Client: The target is a DksA C4-type domain-containing protein: MLDKKTNDYLHSRLVKLGDMIGEGEAPPEAHREYKRILKQLGYIQSPPRADNSAEINKAVSAALEKQDCPKCGGKLKQTRKGSLTVICTDCETKLRFKRKRVSKNGKK

The starting minibinder is: SNLLTPEDYALIERLVDRQIKLAKRTVEEYGNKGTDADRERWKKALRKYYEEEIDRMKREAMNQ

Co-folded model of the target and the binder:
């Protein structure tokens, strides 16, 4: 859930972008941002992916045992279940691991 | 609010409808459906936004 301030900002931005699109004055960037904001607000979900949350959690945990924060040497923790993003508990630096693994649903 | 005419409210409803249709079309492209509660909340927020914007534009026009 987004906090109230961010939610209000995104809805205001969405209205402005929608007006640009409705007026026929929207560049391609405005259409992309409109969709992105709808995703951030929860009105759109990305296409379903295979549920890899357990695999992601396991892989992230294993990676964190092998390394500390590159900035300060502090301990890293996963920001949320199923996320490739980790945060340093000391300096709050955020890092995102790259997903190297092949899709198991390459057909469809 | 006292600066809004019936014509302004009619315009607001058209703008709200356009916004809702655009959002619905975009959501449907992703195979999703919005909830009725979310849609009604959005409609109310949109009406308030346009009411405030039209009122603001009228006040600015009067001060120029």
């Amino acid at each position: 859930m987004l906090d109230k301030k961010t939610n209000d900002y995104l809805h205001s931005r969405l209205v402005k972008l929608g007006d640009m699109i409705g007026e026929g004055e929207a560049p391609p960037e405005a259409h992309r941002e409109y969709k992105r904001i709808l995703k951030q607000l929860g009105y759109i979900q990305s296409p379903p992916r295979a549920d890899n949350s357990a695999e992601i959690n396991k892989a992230v945990s294993a990676a964190l045992e092998k390394q500390d924060c590159p900035k300060c040497g502090g301990k890293l923790k996963q920001t949320r279940k199923g996320s490739l993003t980790v945060i340093c508990t000391d300096c709050e630096t955020k890092l995102r691991f790259k997903r190297k693994r092949v899709s198991k649903n390459g057909k469809k | 609010s006292n600066l809004l005419t019936p014509e302004d409210y009619a315009l607001i409803e058209r703008l709200v409808d356009r916004q809702i249709k655009l959002a619905k079309r975009t959501v449907e492209e992703y195979g999703n459906k919005g909830t009725d509660a979310d849609r009604e909340r959005w409609k109310k927020a949109l009406r308030k936004y346009y009411e405030e914007e039209i009122d603001r534009m009228k006040r600015e026009a009067m001060n120029q």

Consultant: All the structures and binding outcomes we discuss are computed predictions, not experimental measurements.

Client: The binder's R18, in helix 1, forms salt bridges with the target's D19 and E23, and both touches G22 and hydrogen-bonds to its backbone. Would the R18V variant bind less well than the starting design?

Consultant: Yes, it is predicted to bind far less well, and no reliable bound arrangement emerges. Valine is short and uncharged, so it probably leaves those two acidic side chains without a partner. The starting design remains our baseline, the best design so far.

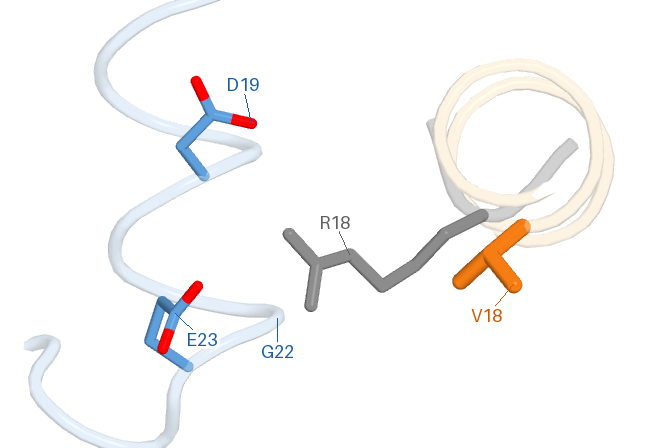
R18V laid onto the earlier pose, with the old side chain in gray, the new one in orange, and target residues D19, G22 and E23 in blue. Throughout, dashed lines are the polar contacts of just the one model drawn; the text follows the consensus of the predictions, so the two can differ.

Client: In helix 2, the binder's W42 rests against the target's H11, L14 and Y43. Is W42L an upgrade over the baseline?

Consultant: Yes, a large predicted upgrade. Leucine gives up H11 and L14 but stays against Y43, and its backbone now hydrogen-bonds to that tyrosine. The binder's R41 also gains a hydrogen bond to the backbone of the target's L41. Removing the bulky ring may let the helix settle into a better position. W42L is carried forward into the baseline.

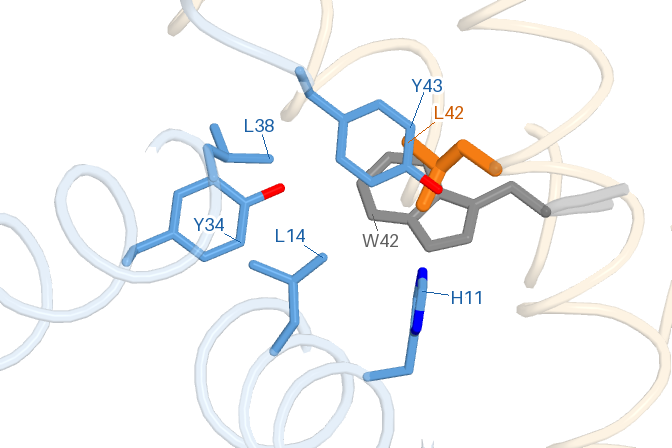
W42L with target residues H11, L14, Y34, L38 and Y43.

Client: The binder's loop residue N32 touches the target's I44 and hydrogen-bonds to the backbone of Q45. Imagine a version that differs from the baseline only by N32E. How would its affinity compare?

Consultant: Its predicted affinity is roughly unchanged. Glutamate preserves both interactions and adds some contact with Q45. The loop seems to accommodate either polar side chain, and the baseline keeps N32.

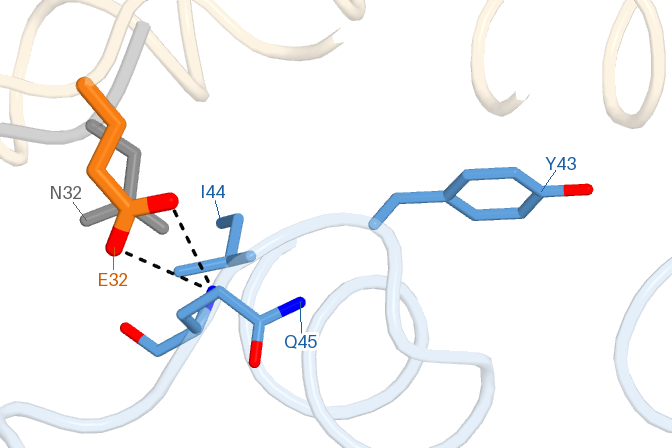
N32E with target residues Y43, I44 and Q45.

Client: The binder's R41, in helix 2, lies against the target's Y43 while bonding to the backbone of the target's L41. True or false: R41F would cost some binding.

Consultant: True, binding is predicted to weaken. Phenylalanine still meets Y43, but its ring cannot donate a hydrogen bond, and the binder's D38 also loses contact with Y43. Ring packing alone apparently cannot replace what arginine offers, so R41 stays.

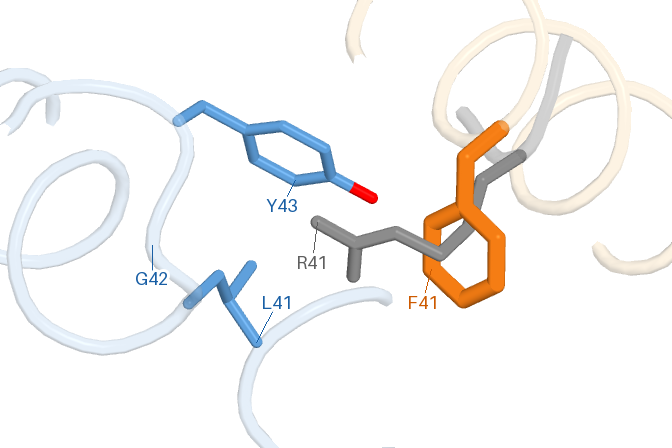
R41F with target residues L41, G42 and Y43.

Client: L22, in the binder's first helix, nestles against the target's G18, I21 and Y34. What's L22W likely to do to binding?

Consultant: Likely very little, according to the prediction. Tryptophan lies over the target's G18 and G22 and hydrogen-bonds to the G18 backbone. It gives up I21 and Y34, and the binder's N32 slips off the target's I44. The gains and losses plausibly cancel, and L22 is retained.

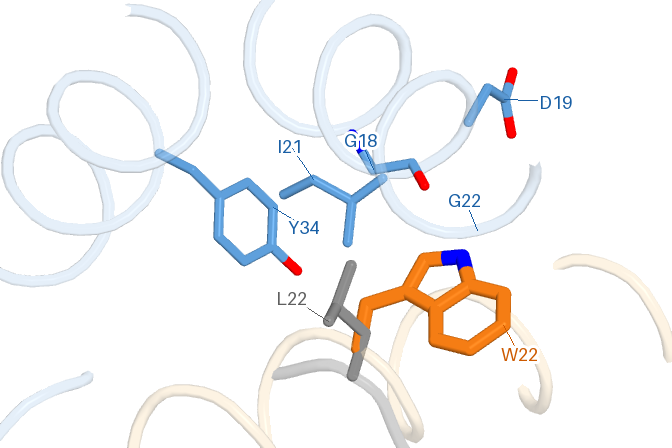
L22W with target residues G18, D19, I21, G22 and Y34.

Client: Back to the binder's R41, with its hold on the target's L41 backbone and Y43. Would the R41L variant bind less well than the baseline?

Consultant: Yes, its modelled binding is weaker. The new leucine loses the hydrogen bond and only grazes Y43. It probably lacks both the reach and the polar tip this spot favors, so the baseline stands.

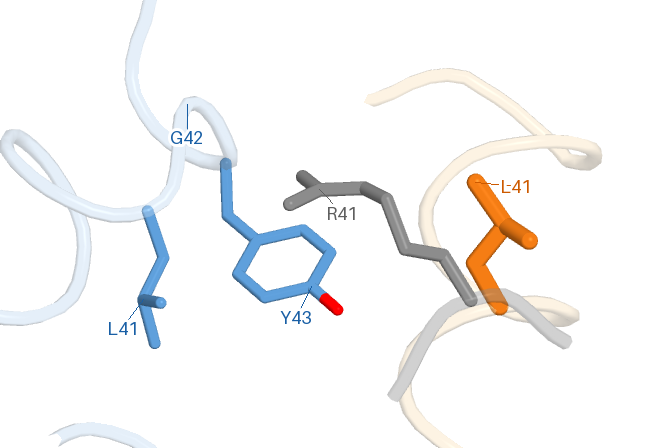
R41L with target residues L41, G42 and Y43.

Client: Is R41Y an upgrade, with tyrosine replacing the arginine that makes those same two contacts?

Consultant: No, it's predicted to be a sideways move. Tyrosine sits against the target's Y43 without the backbone hydrogen bond, so that bond is not indispensable. Its hydroxyl may suit these surroundings better than phenylalanine's bare ring, though the contacts don't explain the difference. We keep R41.

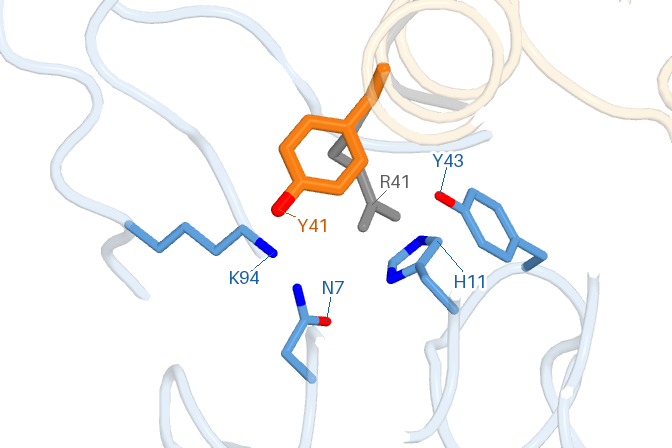
R41Y, with the old binder laid onto the new pose, and target residues N7, H11, Y43 and K94.

Client: The binder's D38, in helix 2, leans on the target's Y43. Suppose the only substitution is D38E. How would the affinity compare?

Consultant: The computed affinity is comparable. The longer glutamate trades contact with Y43 for a hydrogen bond to the target's Q45, while the binder's N32 loses touch with the target's I44. That looks like an even exchange, and D38 remains.

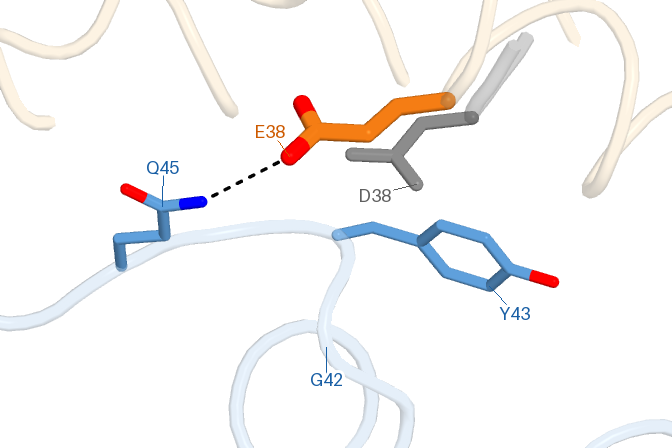
D38E with target residues G42, Y43 and Q45.

Client: The binder's Q19, in helix 1, fits against the target's V15 and G18, hydrogen-bonding to the V15 backbone and to D19. True or false: Q19F would cost some binding.

Consultant: True, and the predicted loss is large. The variant has no dependable placement on the target, so its contacts are uncertain. Phenylalanine can make neither side-chain hydrogen bond, and its ring may also crowd the target's helix. Q19 stays.

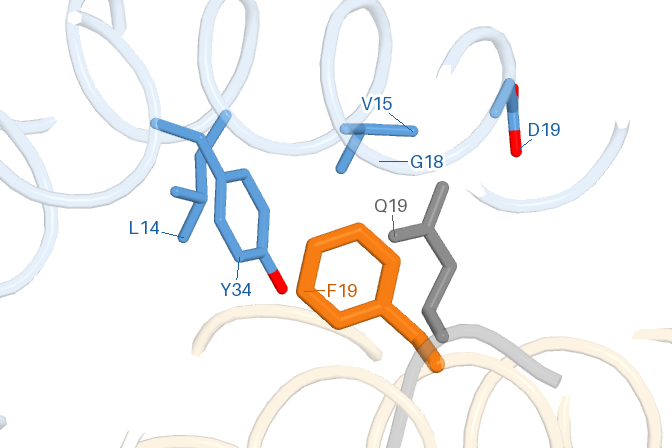
Q19F with target residues L14, V15, G18, D19 and Y34.

Client: A23, in the binder's first helix, hydrogen-bonds through its own backbone to the target's Y34. What's A23S likely to do?

Consultant: Likely nothing, as predicted binding is about the same. Serine keeps that bond, which needs no side-chain atoms, and its hydroxyl finds no new partner on the target. Either small residue seems to fit, and the baseline retains alanine.

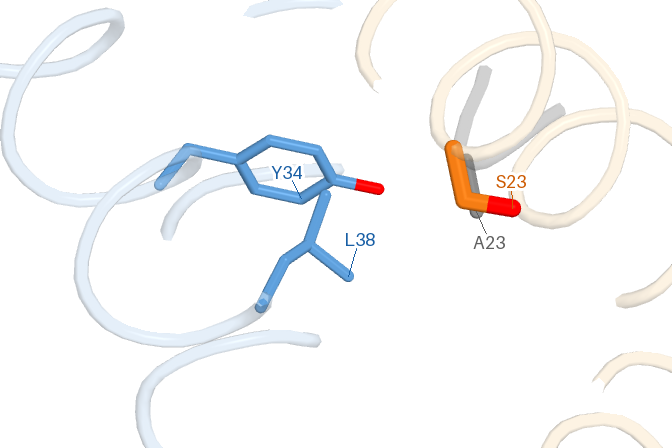
A23S with target residues Y34 and L38.

Client: Consider the binder's Q19 again, touching the target's G18 and bonded to V15 and D19. Would the Q19V variant bind less well than the baseline?

Consultant: Yes, far less well in the prediction, again with no trustworthy bound structure. Since a small nonpolar residue fails as a large one does, the likelier cause is the loss of glutamine's hydrogen-bonding amide rather than bulk alone. The baseline is unchanged.

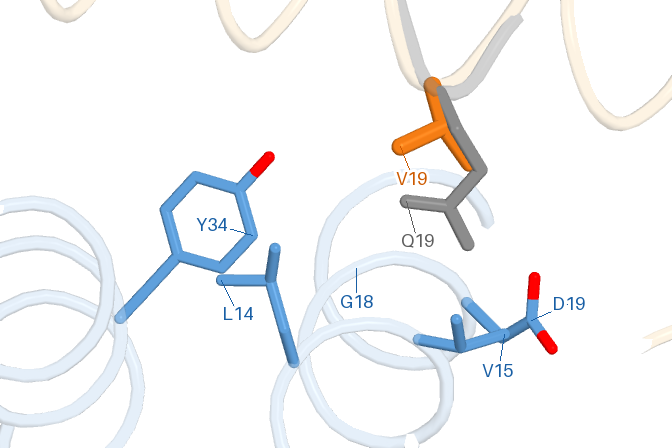
Q19V laid onto the earlier pose, with target residues L14, V15, G18, D19 and Y34.

Client: The binder's L42 meets the target's Y43 through both packing and a backbone hydrogen bond. Is L42I an upgrade?

Consultant: No, it's a steep predicted downgrade. Isoleucine still touches Y43, but the hydrogen bond disappears. Although the same size as leucine, it branches closer to the backbone, which may disturb how helix 2 sits against the tyrosine. L42 is kept.

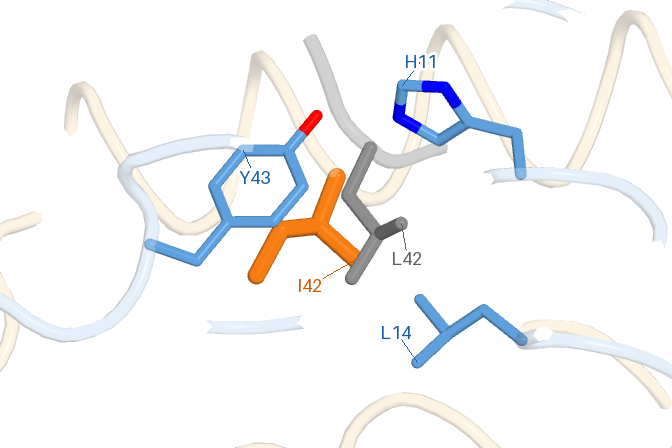
L42I with target residues H11, L14 and Y43.

Client: Imagine instead that L42F replaces that leucine beside the target's Y43. How would the affinity compare with the baseline's?

Consultant: Lower affinity is expected. Phenylalanine reaches the target's L14 as well as Y43, yet it lacks the backbone hydrogen bond, as tryptophan and isoleucine do. A shape that permits this bond appears to matter more than extra contact, so leucine stays.

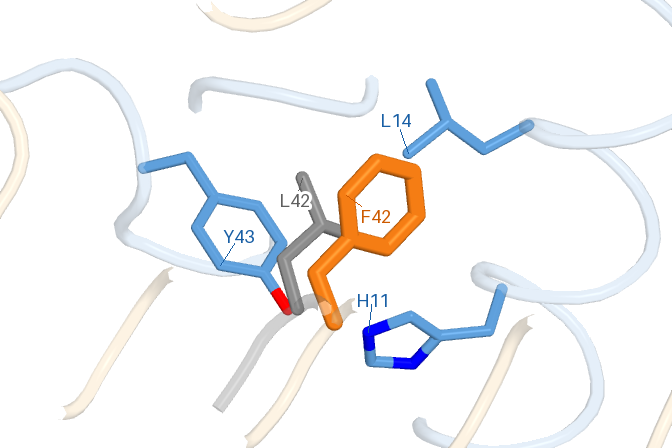
L42F with target residues H11, L14 and Y43.

Client: R41E reverses the charge of the binder residue that engages the target's L41 backbone and Y43. True or false: it would cost some binding.

Consultant: True, predicted binding drops. Glutamate cannot donate the hydrogen bond and hardly reaches Y43. Uncharged leucine and phenylalanine also lose ground here, so charge reversal need not be the whole explanation. R41 remains.

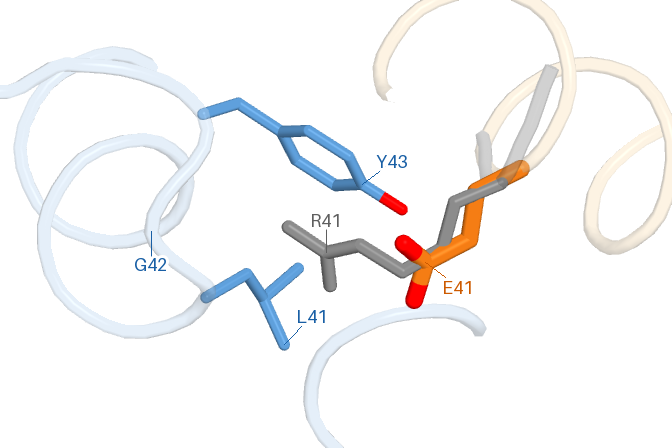
R41E with target residues L41, G42 and Y43.

Client: The binder's Y50, in helix 2, touches the target's V15 and hydrogen-bonds to D19. What's Y50K likely to do to binding?

Consultant: Likely diminish it, by the prediction. Lysine keeps the V15 contact and forms a salt bridge with D19, but the binder's Q19 loses its own hydrogen bond to that aspartate. The new charge pair may disrupt a more useful polar network. We keep Y50.

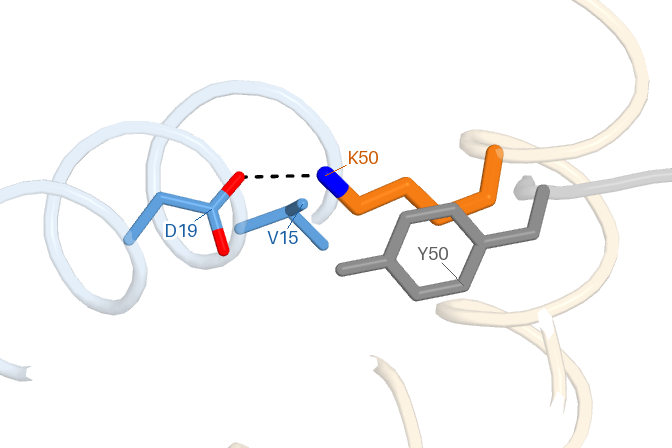
Y50K with target residues V15 and D19.

Client: L46, in the binder's second helix, sits at the edge of contact with the target's V15. Would the L46W variant bind less well than the baseline?

Consultant: Yes, its computed binding is far weaker. Tryptophan presses against the target's L14 and V15, while the binder's R41 loses its bond to the target's L41 backbone. The added bulk probably wedges helix 2 out of position, and the substitution is left behind.

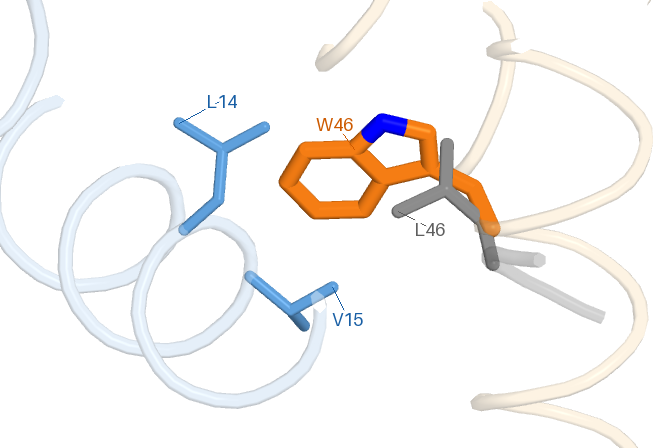
L46W with target residues L14 and V15.

Client: Is D38R an upgrade, putting a positive charge where the binder's aspartate rests on the target's Y43?

Consultant: No, the prediction makes it a sideways move. Arginine touches the target's Y43 and Q45 and hydrogen-bonds to the latter, while the binder's Q19 loses contact with the target's G18. With either charge tolerated, this position seems to have little influence. D38 stays.

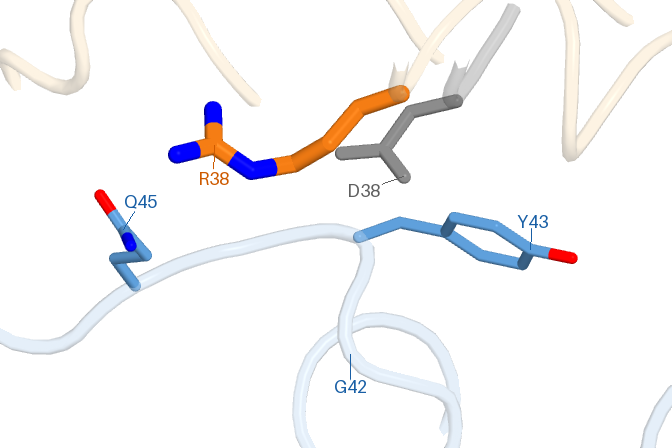
D38R with target residues G42, Y43 and Q45.

Client: The binder's Y30, in helix 1, lies against the target's K39 and I44. Picture the baseline with only Y30A changed. How would its affinity compare?

Consultant: Its predicted affinity is higher. Alanine keeps the I44 contact and lets go of K39, with no new interaction to explain the gain. Perhaps the small, helix-friendly residue fits more easily beside the target's loop. Y30A joins W42L in the baseline.

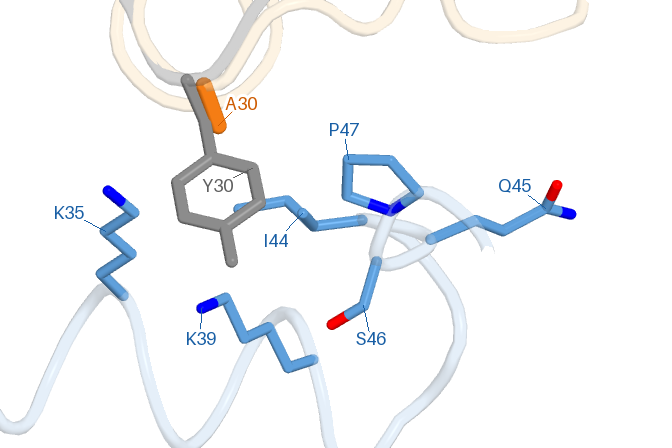
Y30A with target residues K35, K39, I44, Q45, S46 and P47.

Client: In this baseline, the binder's L46 rests against the target's V15. True or false: L46A would cost some binding.

Consultant: False; it is predicted to gain binding. Alanine only brushes V15, but the binder's R41 picks up a hydrogen bond to the target's N7. Less bulk here may let helix 2 seat better, which would also fit tryptophan's opposite effect. L46A is carried forward.

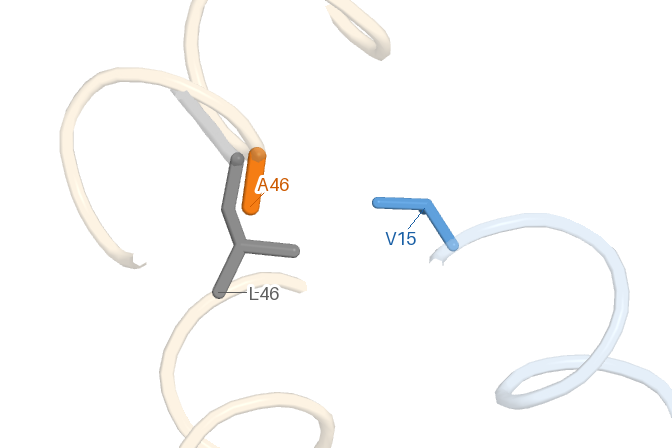
L46A with target residue V15.

Client: Which design is best overall?

Consultant: The one combining W42L, Y30A and L46A, which has a confidently modelled interface and is predicted to bind far better than the start. Its sequence is: SNLLTPEDYALIERLVDRQIKLAKRTVEEAGNKGTDADRERLKKAARKYYEEEIDRMKREAMNQ

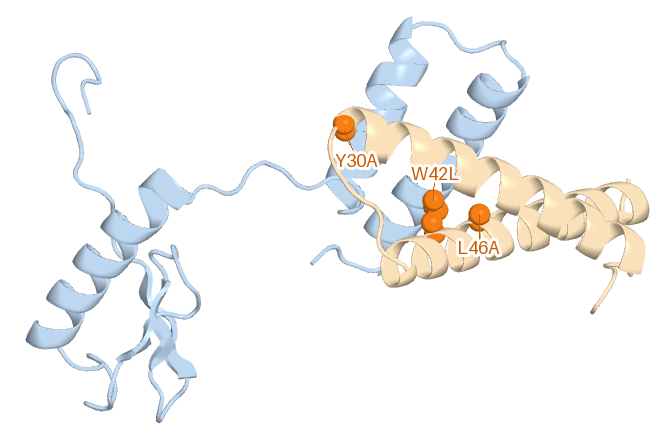
The whole final complex, with the target in pale blue, the binder in pale orange, and side chains that differ from the start as orange spheres.

Client: What does this target want from a binder?

Consultant: The predictions favor a polar network around the target's D19. The binder supplies R18 to pair with D19 and E23, Q19 to hydrogen-bond to D19 and the V15 backbone, and Y50 to add another bond to D19. Nearby, the binder's L22 and T26 cover the target's surface around Y34.

At the target's Y43, they favor leucine at binder position 42, with its backbone hydrogen bond, and arginine at 41, where tyrosine does about as well. Small side chains are preferred at binder positions 30 and 46. Positions 22, 23, 32 and 38 tolerate the substitutions discussed without benefiting from them.

On the binder, the predictions argue against valine at 18, nonpolar residues at 19, lysine at 50, and phenylalanine, leucine or glutamate at 41. They also disfavor isoleucine or large aromatic rings at 42 and tryptophan at 46. Overall, they reward preserving the polar anchors and leaving the helices room to settle against the target.